# Changing a nanobody against a Peptidase_C39 like protein

The target is a Peptidase_C39 like family protein from Actinomycetes.

Target sequence: MIAPDGLPWGRLKQPDRLSCGAAVLVVARMLSDEVYAGRVLPRFAEEVLATHREVVGWWPRALGTPPWALLRHLPGRHRLTRPDFAAVLAAAEHDPVPVYVGTRVLPRHVVLVVAAAHGTWVVYDPARGGLVTVDAEQHAQDRLPFGRWHHAWWALVPRATPGARPRTR

Starting nanobody, numbered sequentially along the chain: ELQLVESGGGLVQAGGSLTVSCAASGDTGNINVMGWSRQAPGKERELVAEIDAEGDTDYADTVKGRFTISRDNAKNTLYLQMNSLKPEDTAMYYCAALRIRDVEFEYHWGQGTQVTVSG

Predicted structure:
Amino acid sequence: MIAPDGLPWGRLKQPDRLSCGAAVLVVARMLSDEVYAGRVLPRFAEEVLATHREVVGWWPRALGTPPWALLRHLPGRHRLTRPDFAAVLAAAEHDPVPVYVGTRVLPRHVVLVVAAAHGTWVVYDPARGGLVTVDAEQHAQDRLPFGRWHHAWWALVPRATPGARPRTR
Amino acid sequence: ELQLVESGGGLVQAGGSLTVSCAASGDTGNINVMGWSRQAPGKERELVAEIDAEGDTDYADTVKGRFTISRDNAKNTLYLQMNSLKPEDTAMYYCAALRIRDVEFEYHWGQGTQVTVSG
Repeated sequence: MIAPDGLPWGRLKQPDRLSCGAAVLVVARMLSDEVYAGRVLPRFAEEVLATHREVVGWWPRALGTPPWALLRHLPGRHRLTRPDFAAVLAAAEHDPVPVYVGTRVLPRHVVLVVAAAHGTWVVYDPARGGLVTVDAEQHAQDRLPFGRWHHAWWALVPRATPGARPRTR
Repeated sequence: ELQLVESGGGLVQAGGSLTVSCAASGDTGNINVMGWSRQAPGKERELVAEIDAEGDTDYADTVKGRFTISRDNAKNTLYLQMNSLKPEDTAMYYCAALRIRDVEFEYHWGQGTQVTVSG
């Protein structure tokens, strides 16, 4: 596992409008596998585009990346859940958590909660290529800082492996 | 249960125009995305056009500028206006709808309407 401040977040921008889910998937793999991260970092855009072609089947383009594509391809097991702030905060202490965001009517974008810090989500946003923080009030009031995407739709919360021990980092 | 029925397909000459329709009935509330796909003989099904609940549209590059998707909420009817038709537009055209219920997804499909472009 790579610590969240061990990646050059500003260089990890999604290469096009439709690839945010693939970018989140690639970054989640990089955080869990240092050899992969080293290999992919100089070719991040190419890896994201290849991942996008591999994981996206039929799904309305207006909704971006289907959640089951992320569930199938993320390292470790996850559940699609409502985006409870405290549950995501607790999960992010151990593993990255993808979160779908959008308008109140539609999910439009995927971000990755990569750490919990002082009661906040530390979030990678592939649209900008960087980290931003989200507090509970922003979440509760639909004021998420992802451009037009102020509302949280879903979280992909990691499932605990029976008998597994938390990783020390 | 949501039902989707396409109509308006037929034979048209190249360069011509045609409108296909999709009537939605039954449980028609809260549909998040509706759209048109097509499948020509021996080819994979491809997205043609989509319109979402916020009114935003998206088109396949092969039809952009020639086709227009629209929706009449009062009639629960989806339209695809097809202009400047080409023989390669010949296909079975399918209406589709997606509804999101919390963490579940409902897909609904029509039976299709045939569009044949001659010439």

All structures here are modeled, and every effect on binding is a prediction rather than a measurement.

## Glu50Asp and Phe105Asn

What happens when the starting binder, our first baseline, takes Glu50Asp and Phe105Asn?

The pair is predicted to be very damaging and is dropped. Glu50 in CDR2 hydrogen-bonds to the backbone of target Arg61 and Ala62, while Phe105 in CDR3 nestles among target Trp59, Pro67, Trp68, Leu80 and Trp154. Aspartate has less reach and asparagine is polar, but the variant cannot be placed reliably, and either change could be responsible.

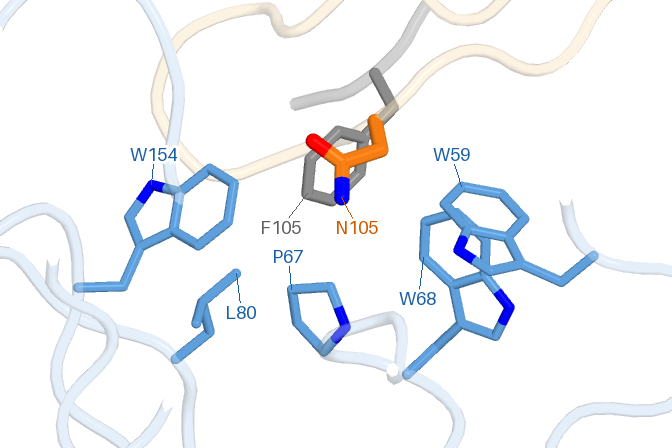
Phe105Asn near target Trp59, Trp68 and Trp154, with the old side chain gray, the new one orange and target residues blue. In every panel, a dashed line is a polar contact in that particular model; some don't hold up in repeat predictions, and the text doesn't count them.

## Glu50Ile and Asp52Trp

How do two hydrophobic changes in CDR2, Glu50Ile and Asp52Trp, fare?

This variant scores below the baseline. Isoleucine cannot make Glu50's hydrogen bonds, and tryptophan cannot replace Asp52's salt bridge to target Arg108. Either loss may matter, though the new side chains' positions are uncertain.

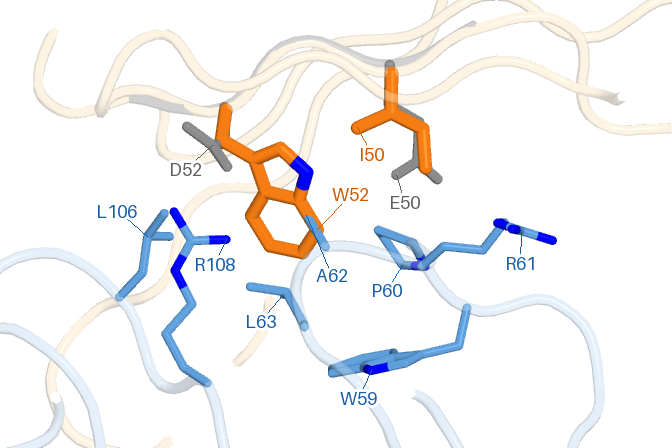
Glu50Ile and Asp52Trp laid onto the baseline pose, near target Arg61, Leu106 and Arg108.

## Asp56Arg

What does reversing a CDR2 charge with Asp56Arg do?

It is predicted to be tolerated, scoring about level with the baseline, and is not adopted. Asp56 forms a salt bridge with target Arg108. Arginine instead rests against that residue, bringing like charge close to it and to target Arg148. The original salt bridge therefore seems to contribute little.

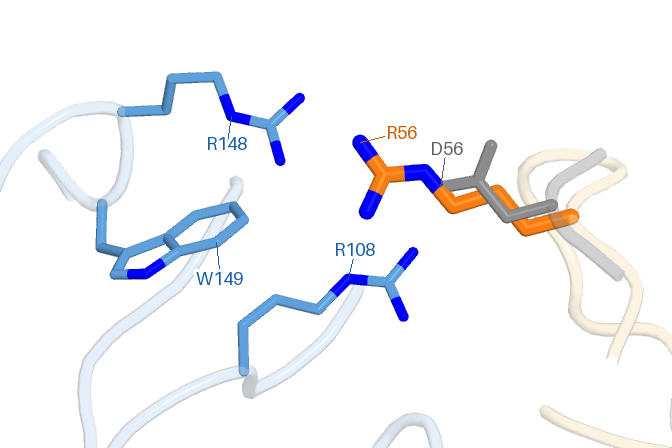
Asp56Arg with target Arg108, Arg148 and Trp149.

## Asp102Tyr and Phe105Tyr

How does CDR3 respond to Asp102Tyr and Phe105Tyr?

The result is a large predicted loss. Tyrosine at 102 gives up the charge that pairs with target Arg82, and at 105 it adds a hydroxyl to a ring in largely nonpolar surroundings. With no dependable model of the complex, neither explanation can be preferred.

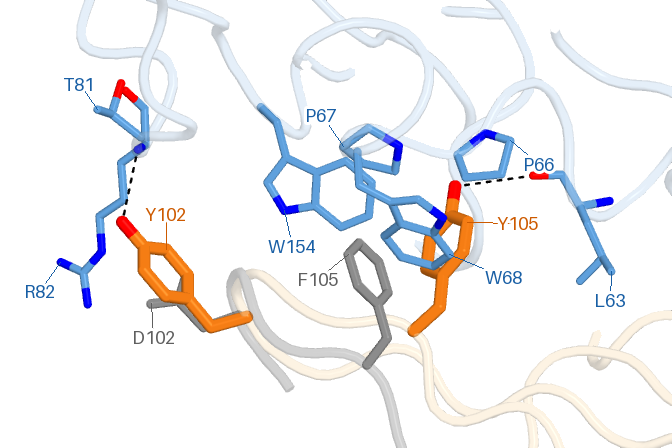
Phe105Tyr and Asp102Tyr with target Pro67, Trp68, Arg82 and Trp154.

## Phe105Ala

What follows from Phe105Ala alone?

It is predicted to weaken binding. Alanine's methyl group is unlikely to cover the target tryptophans, proline and leucine that the phenyl ring touches. The variant's pose is unresolved, but this single change suggests that the ring matters.

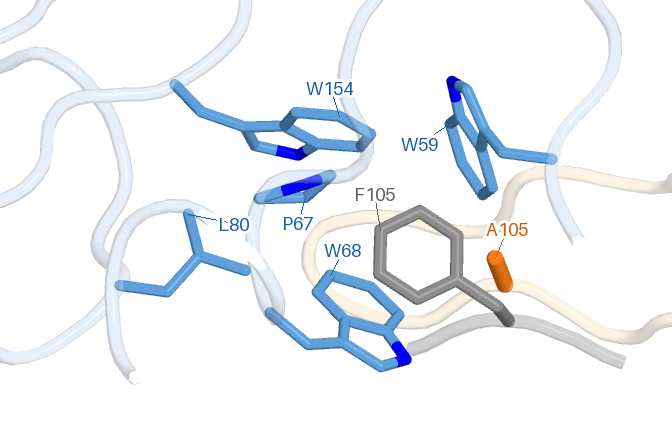
Phe105Ala among target Trp59, Pro67, Trp68, Leu80 and Trp154.

## Asp52Ile

Where does Asp52Ile leave the design?

It becomes a poorer predicted binder, with no clear placement on the target. Asp52 both lies against target Leu106 and pairs with target Arg108. Isoleucine could suit the leucine but offers the arginine no charge, so the acid is probably useful here.

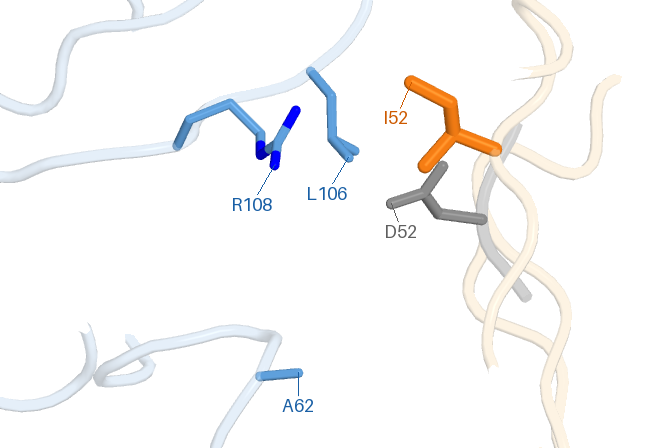
Asp52Ile beside target Ala62, Leu106 and Arg108.

## Glu50Gln and Val103Arg

What is the effect of Glu50Gln with Val103Arg?

Together they score far below the baseline. Glutamine keeps Glu50's length but loses its charge, which may make it a poorer partner for the target backbone. In CDR3, a long, charged arginine replaces a compact valine touching target Leu80 and Thr81. No trustworthy pose shows which matters more.

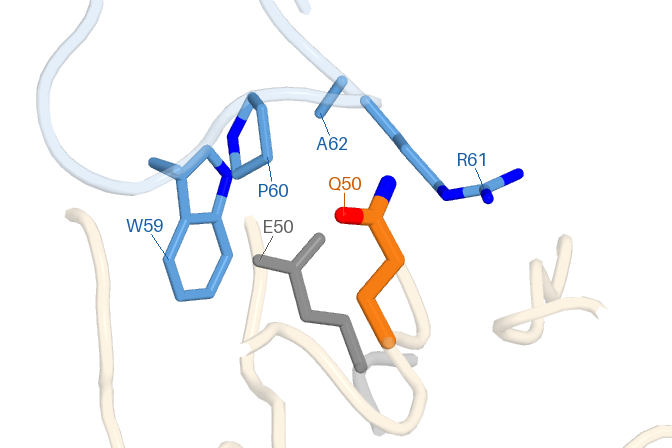
Glu50Gln with target Trp59, Pro60, Arg61 and Ala62.

## Asp102Gln

Does Asp102Gln make a difference?

Yes, it is predicted to be damaging. Asp102 meets target Arg82 through a salt bridge and target Trp154 through a backbone hydrogen bond. The cost could come from the missing charge or from accommodating a longer side chain, and the modeled complex is too uncertain to tell.

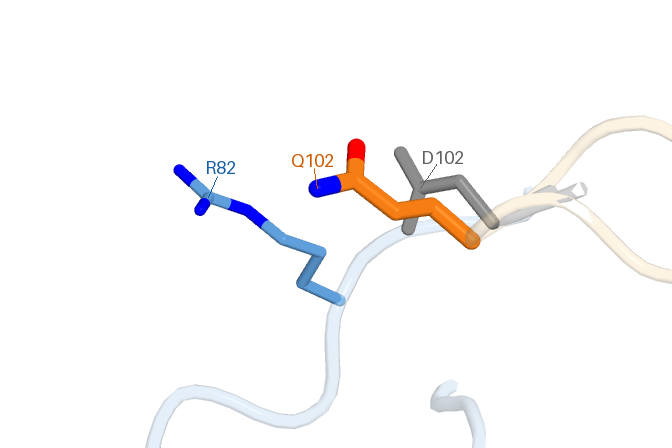
Asp102Gln next to target Arg82.

## Asn32Tyr and Glu50Val

How do Asn32Tyr and Glu50Val perform together?

They bring a predicted loss. Asn32 in CDR1 hydrogen-bonds to the backbone of target Val105 and touches target Leu106. Tyrosine is much bulkier, and valine lacks Glu50's polar tip, so bonds to the target backbone may suffer at both sites. No reliable pose confirms this.

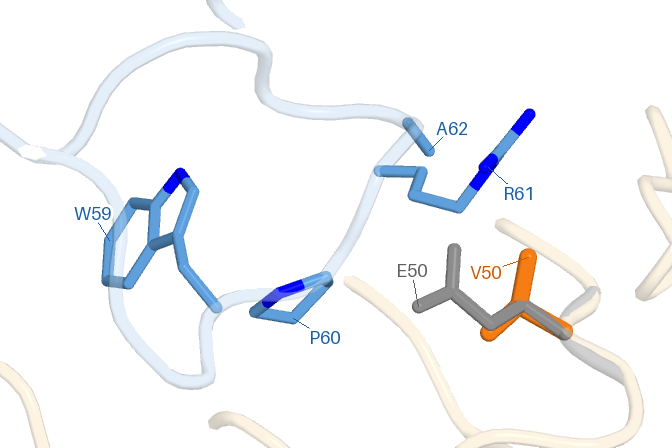
Glu50Val laid onto the baseline pose, near target Pro60, Arg61 and Ala62.

## Asn32Ile and Glu54Met

What comes of combining Asn32Ile and Glu54Met?

The combination is a poorer predicted binder, so the starting design remains the baseline. Glu54 in CDR2 hydrogen-bonds to target Thr103 and forms a salt bridge with target Arg108. The two nonpolar replacements presumably forfeit these links and Asn32's hydrogen bond, although how the variant docks is unclear.

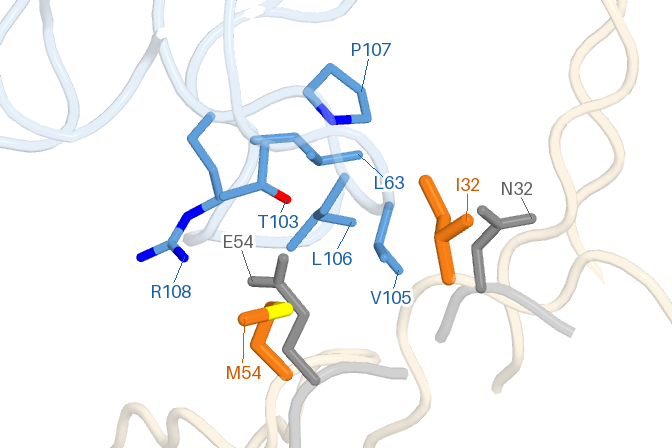
Glu54Met and Asn32Ile with target Thr103, Val105, Leu106 and Arg108.

## Asp58Tyr

What happens when Asp58Tyr puts a ring in place of a CDR2 acid?

It is predicted to strengthen binding greatly, and this design becomes the baseline. Asp58 touches target Arg61 and forms a salt bridge with it, whereas tyrosine keeps only the packing. A broad ring may suit this arginine better than an opposite charge does.

Nearby contacts shift too. Binder Ser37 and Leu47 gain target Trp58 and Trp59, respectively. Binder Val33 trades target Pro60 and Leu63 for Ala62, and binder Phe105 leaves target Trp59.

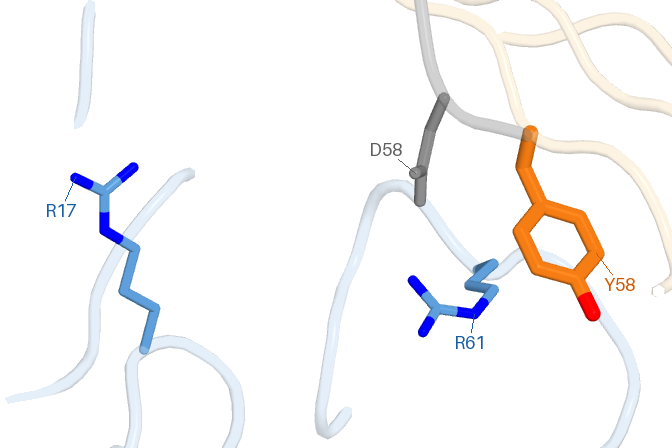
Asp58Tyr with target Arg17 and Arg61.

## Tyr107Ser

How does this baseline take Tyr107Ser in CDR3?

The change is predicted to be very damaging and is discarded. Tyr107 lies against target Trp59 and Trp68, while serine only grazes target Trp58. The neighboring contacts that arrived with Tyr58 also disappear. Serine is probably too small to cover this aromatic surface.

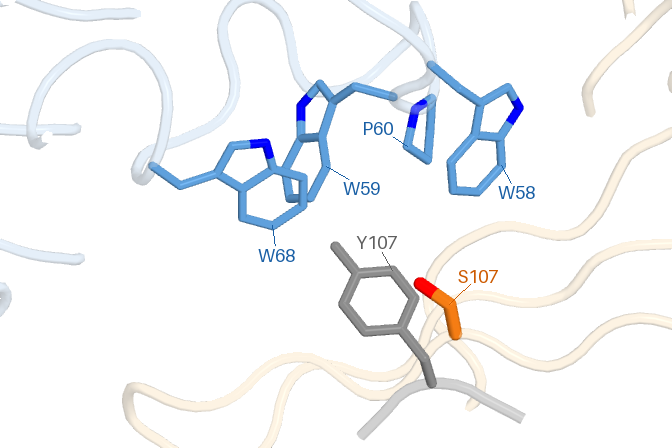
Tyr107Ser with target Trp58, Trp59, Pro60 and Trp68.

## Asp56Met and Tyr59Trp

What do Asp56Met and Tyr59Trp do in CDR2?

The pair is predicted to be advantageous, and both join the baseline. Met56 gives up the salt bridge and merely brushes target Arg108. Binder Trp59 just reaches target Arg61, where the tyrosine had no lasting target contact, and binder Tyr58 now also touches target Ala62. These light contacts do not clearly explain the gain or assign it to either change.

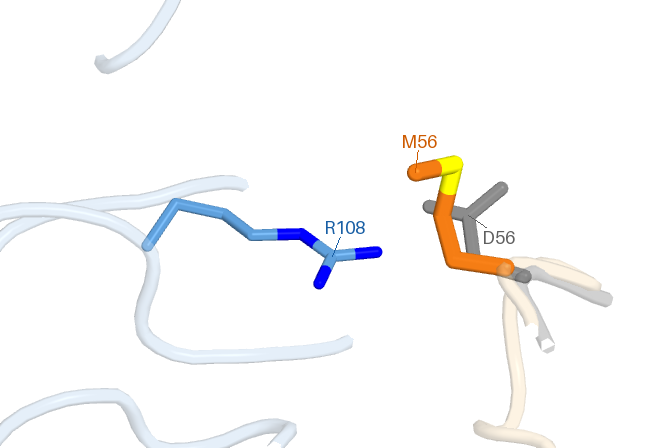
Asp56Met beside target Arg108.

## Val103Leu and Tyr107Ser

Where does the design stand with Val103Leu and Tyr107Ser together?

It scores far below the baseline, and neither change is kept. Leu103 retains valine's contacts with target Leu80 and Thr81 and adds Arg82. Ser107 rests on target Trp58 but loses Trp59 and Trp68. Since Tyr107Ser alone also gives a large predicted loss, it is the likelier cause.

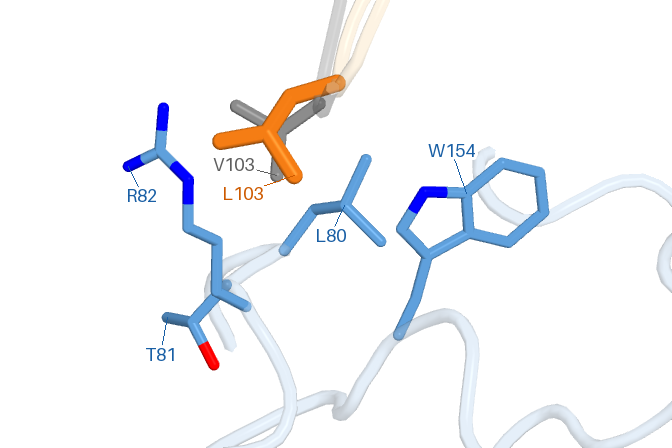
Val103Leu with target Leu80, Thr81, Arg82 and Trp154.

## Asp102Gly and Tyr107Phe

What is the result of Asp102Gly with Tyr107Phe?

This is a better predicted binder, and both changes carry forward. Gly102 loses the packing and salt bridge with target Arg82 but keeps the backbone hydrogen bond to target Trp154. Phe107 holds the same target Trp59 and Trp68 contacts as tyrosine. Glycine may ease the loop's conformation, or a ring without a hydroxyl may better suit the tryptophans. The trial does not separate the two.

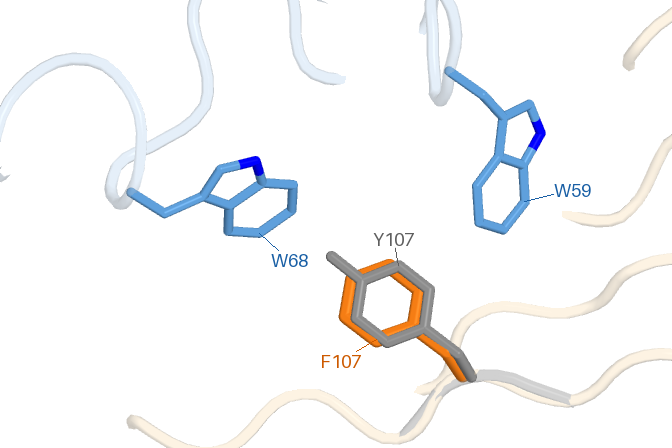
Tyr107Phe with target Trp59 and Trp68.

## Tyr58Asp

What if Tyr58Asp now restores the starting residue?

It is predicted to weaken binding sharply, so tyrosine stays. In this baseline, Tyr58 lies against target Arg61 and Ala62 and hydrogen-bonds to target Arg108. Aspartate instead forms salt bridges with target Arg17 and Arg61, while binder Ser37 and Arg45 lose target Trp58. Charge pairing apparently cannot replace the ring and the fit that accompanies it.

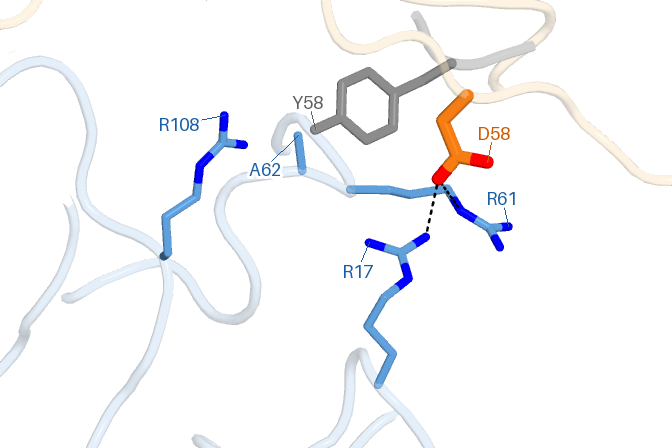
Tyr58Asp with target Arg17, Arg61, Ala62 and Arg108.

## Tyr58Glu and Phe107Tyr

How do Tyr58Glu and Phe107Tyr compare with the baseline?

They produce a large predicted loss and are set aside. Glu58 still touches target Arg61 and Ala62 and pairs with Arg17, but lacks the hydrogen bond to Arg108. Tyr107 keeps target Trp59 and Trp68 and adds Trp58, which binder Ser37 and Arg45 again release. The resemblance to Tyr58Asp points to position 58 as the probable main cause.

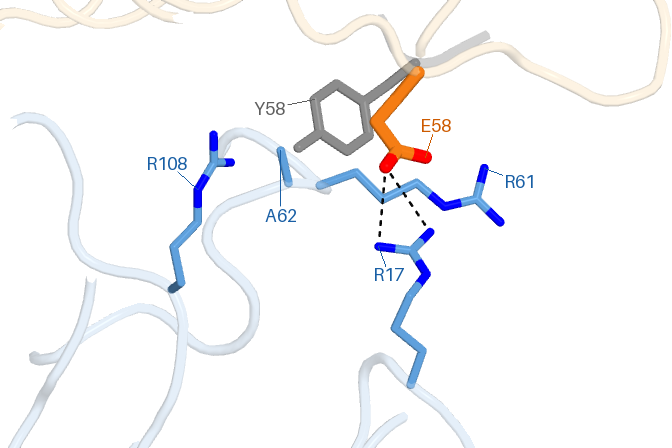
Tyr58Glu with target Arg17, Arg61, Ala62 and Arg108.

## The resulting design

The best design carries Asp56Met, Asp58Tyr, Tyr59Trp, Asp102Gly and Tyr107Phe. It is a far better predicted binder than the start, with a confidently modeled interface.

Final sequence: ELQLVESGGGLVQAGGSLTVSCAASGDTGNINVMGWSRQAPGKERELVAEIDAEGMTYWADTVKGRFTISRDNAKNTLYLQMNSLKPEDTAMYYCAALRIRGVEFEFHWGQGTQVTVSG

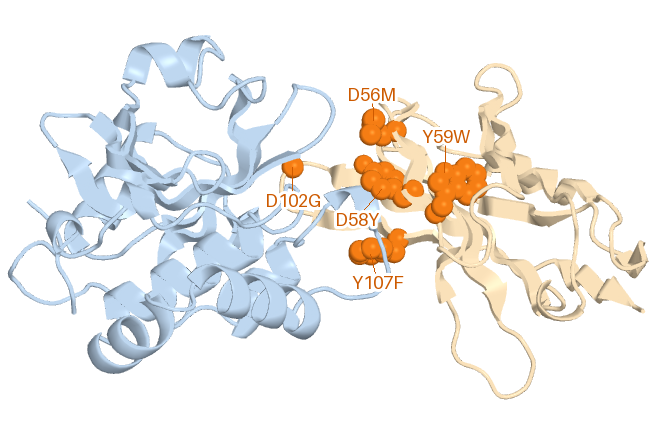
The final complex, with the target pale blue, the binder pale orange and side chains that differ from the start as orange spheres.

## What this target wants from a binder

The predictions favor aromatic side chains at binder positions 58, 105 and 107. Tyr58, the clearest single gain, lies against target Arg61 and Ala62. Phe105 meets target Pro67, Trp68, Leu80 and Trp154, while Phe107 covers target Trp59 and Trp68.

They also favor keeping Asp52 opposite target Arg108. Glu50, Asn32 and Glu54 appear worth keeping for their hydrogen bonds, though that evidence comes only from paired changes. Other acids are replaceable: position 56 accepts arginine or, alongside binder Trp59, methionine, and position 102 accepts glycine alongside Phe107.

The predictions argue against acids at 58, small side chains at 105 or 107, isoleucine at 52 and glutamine at 102. Although this site is rich in arginines, a modeled salt bridge is not enough reason to give up a well-packed ring.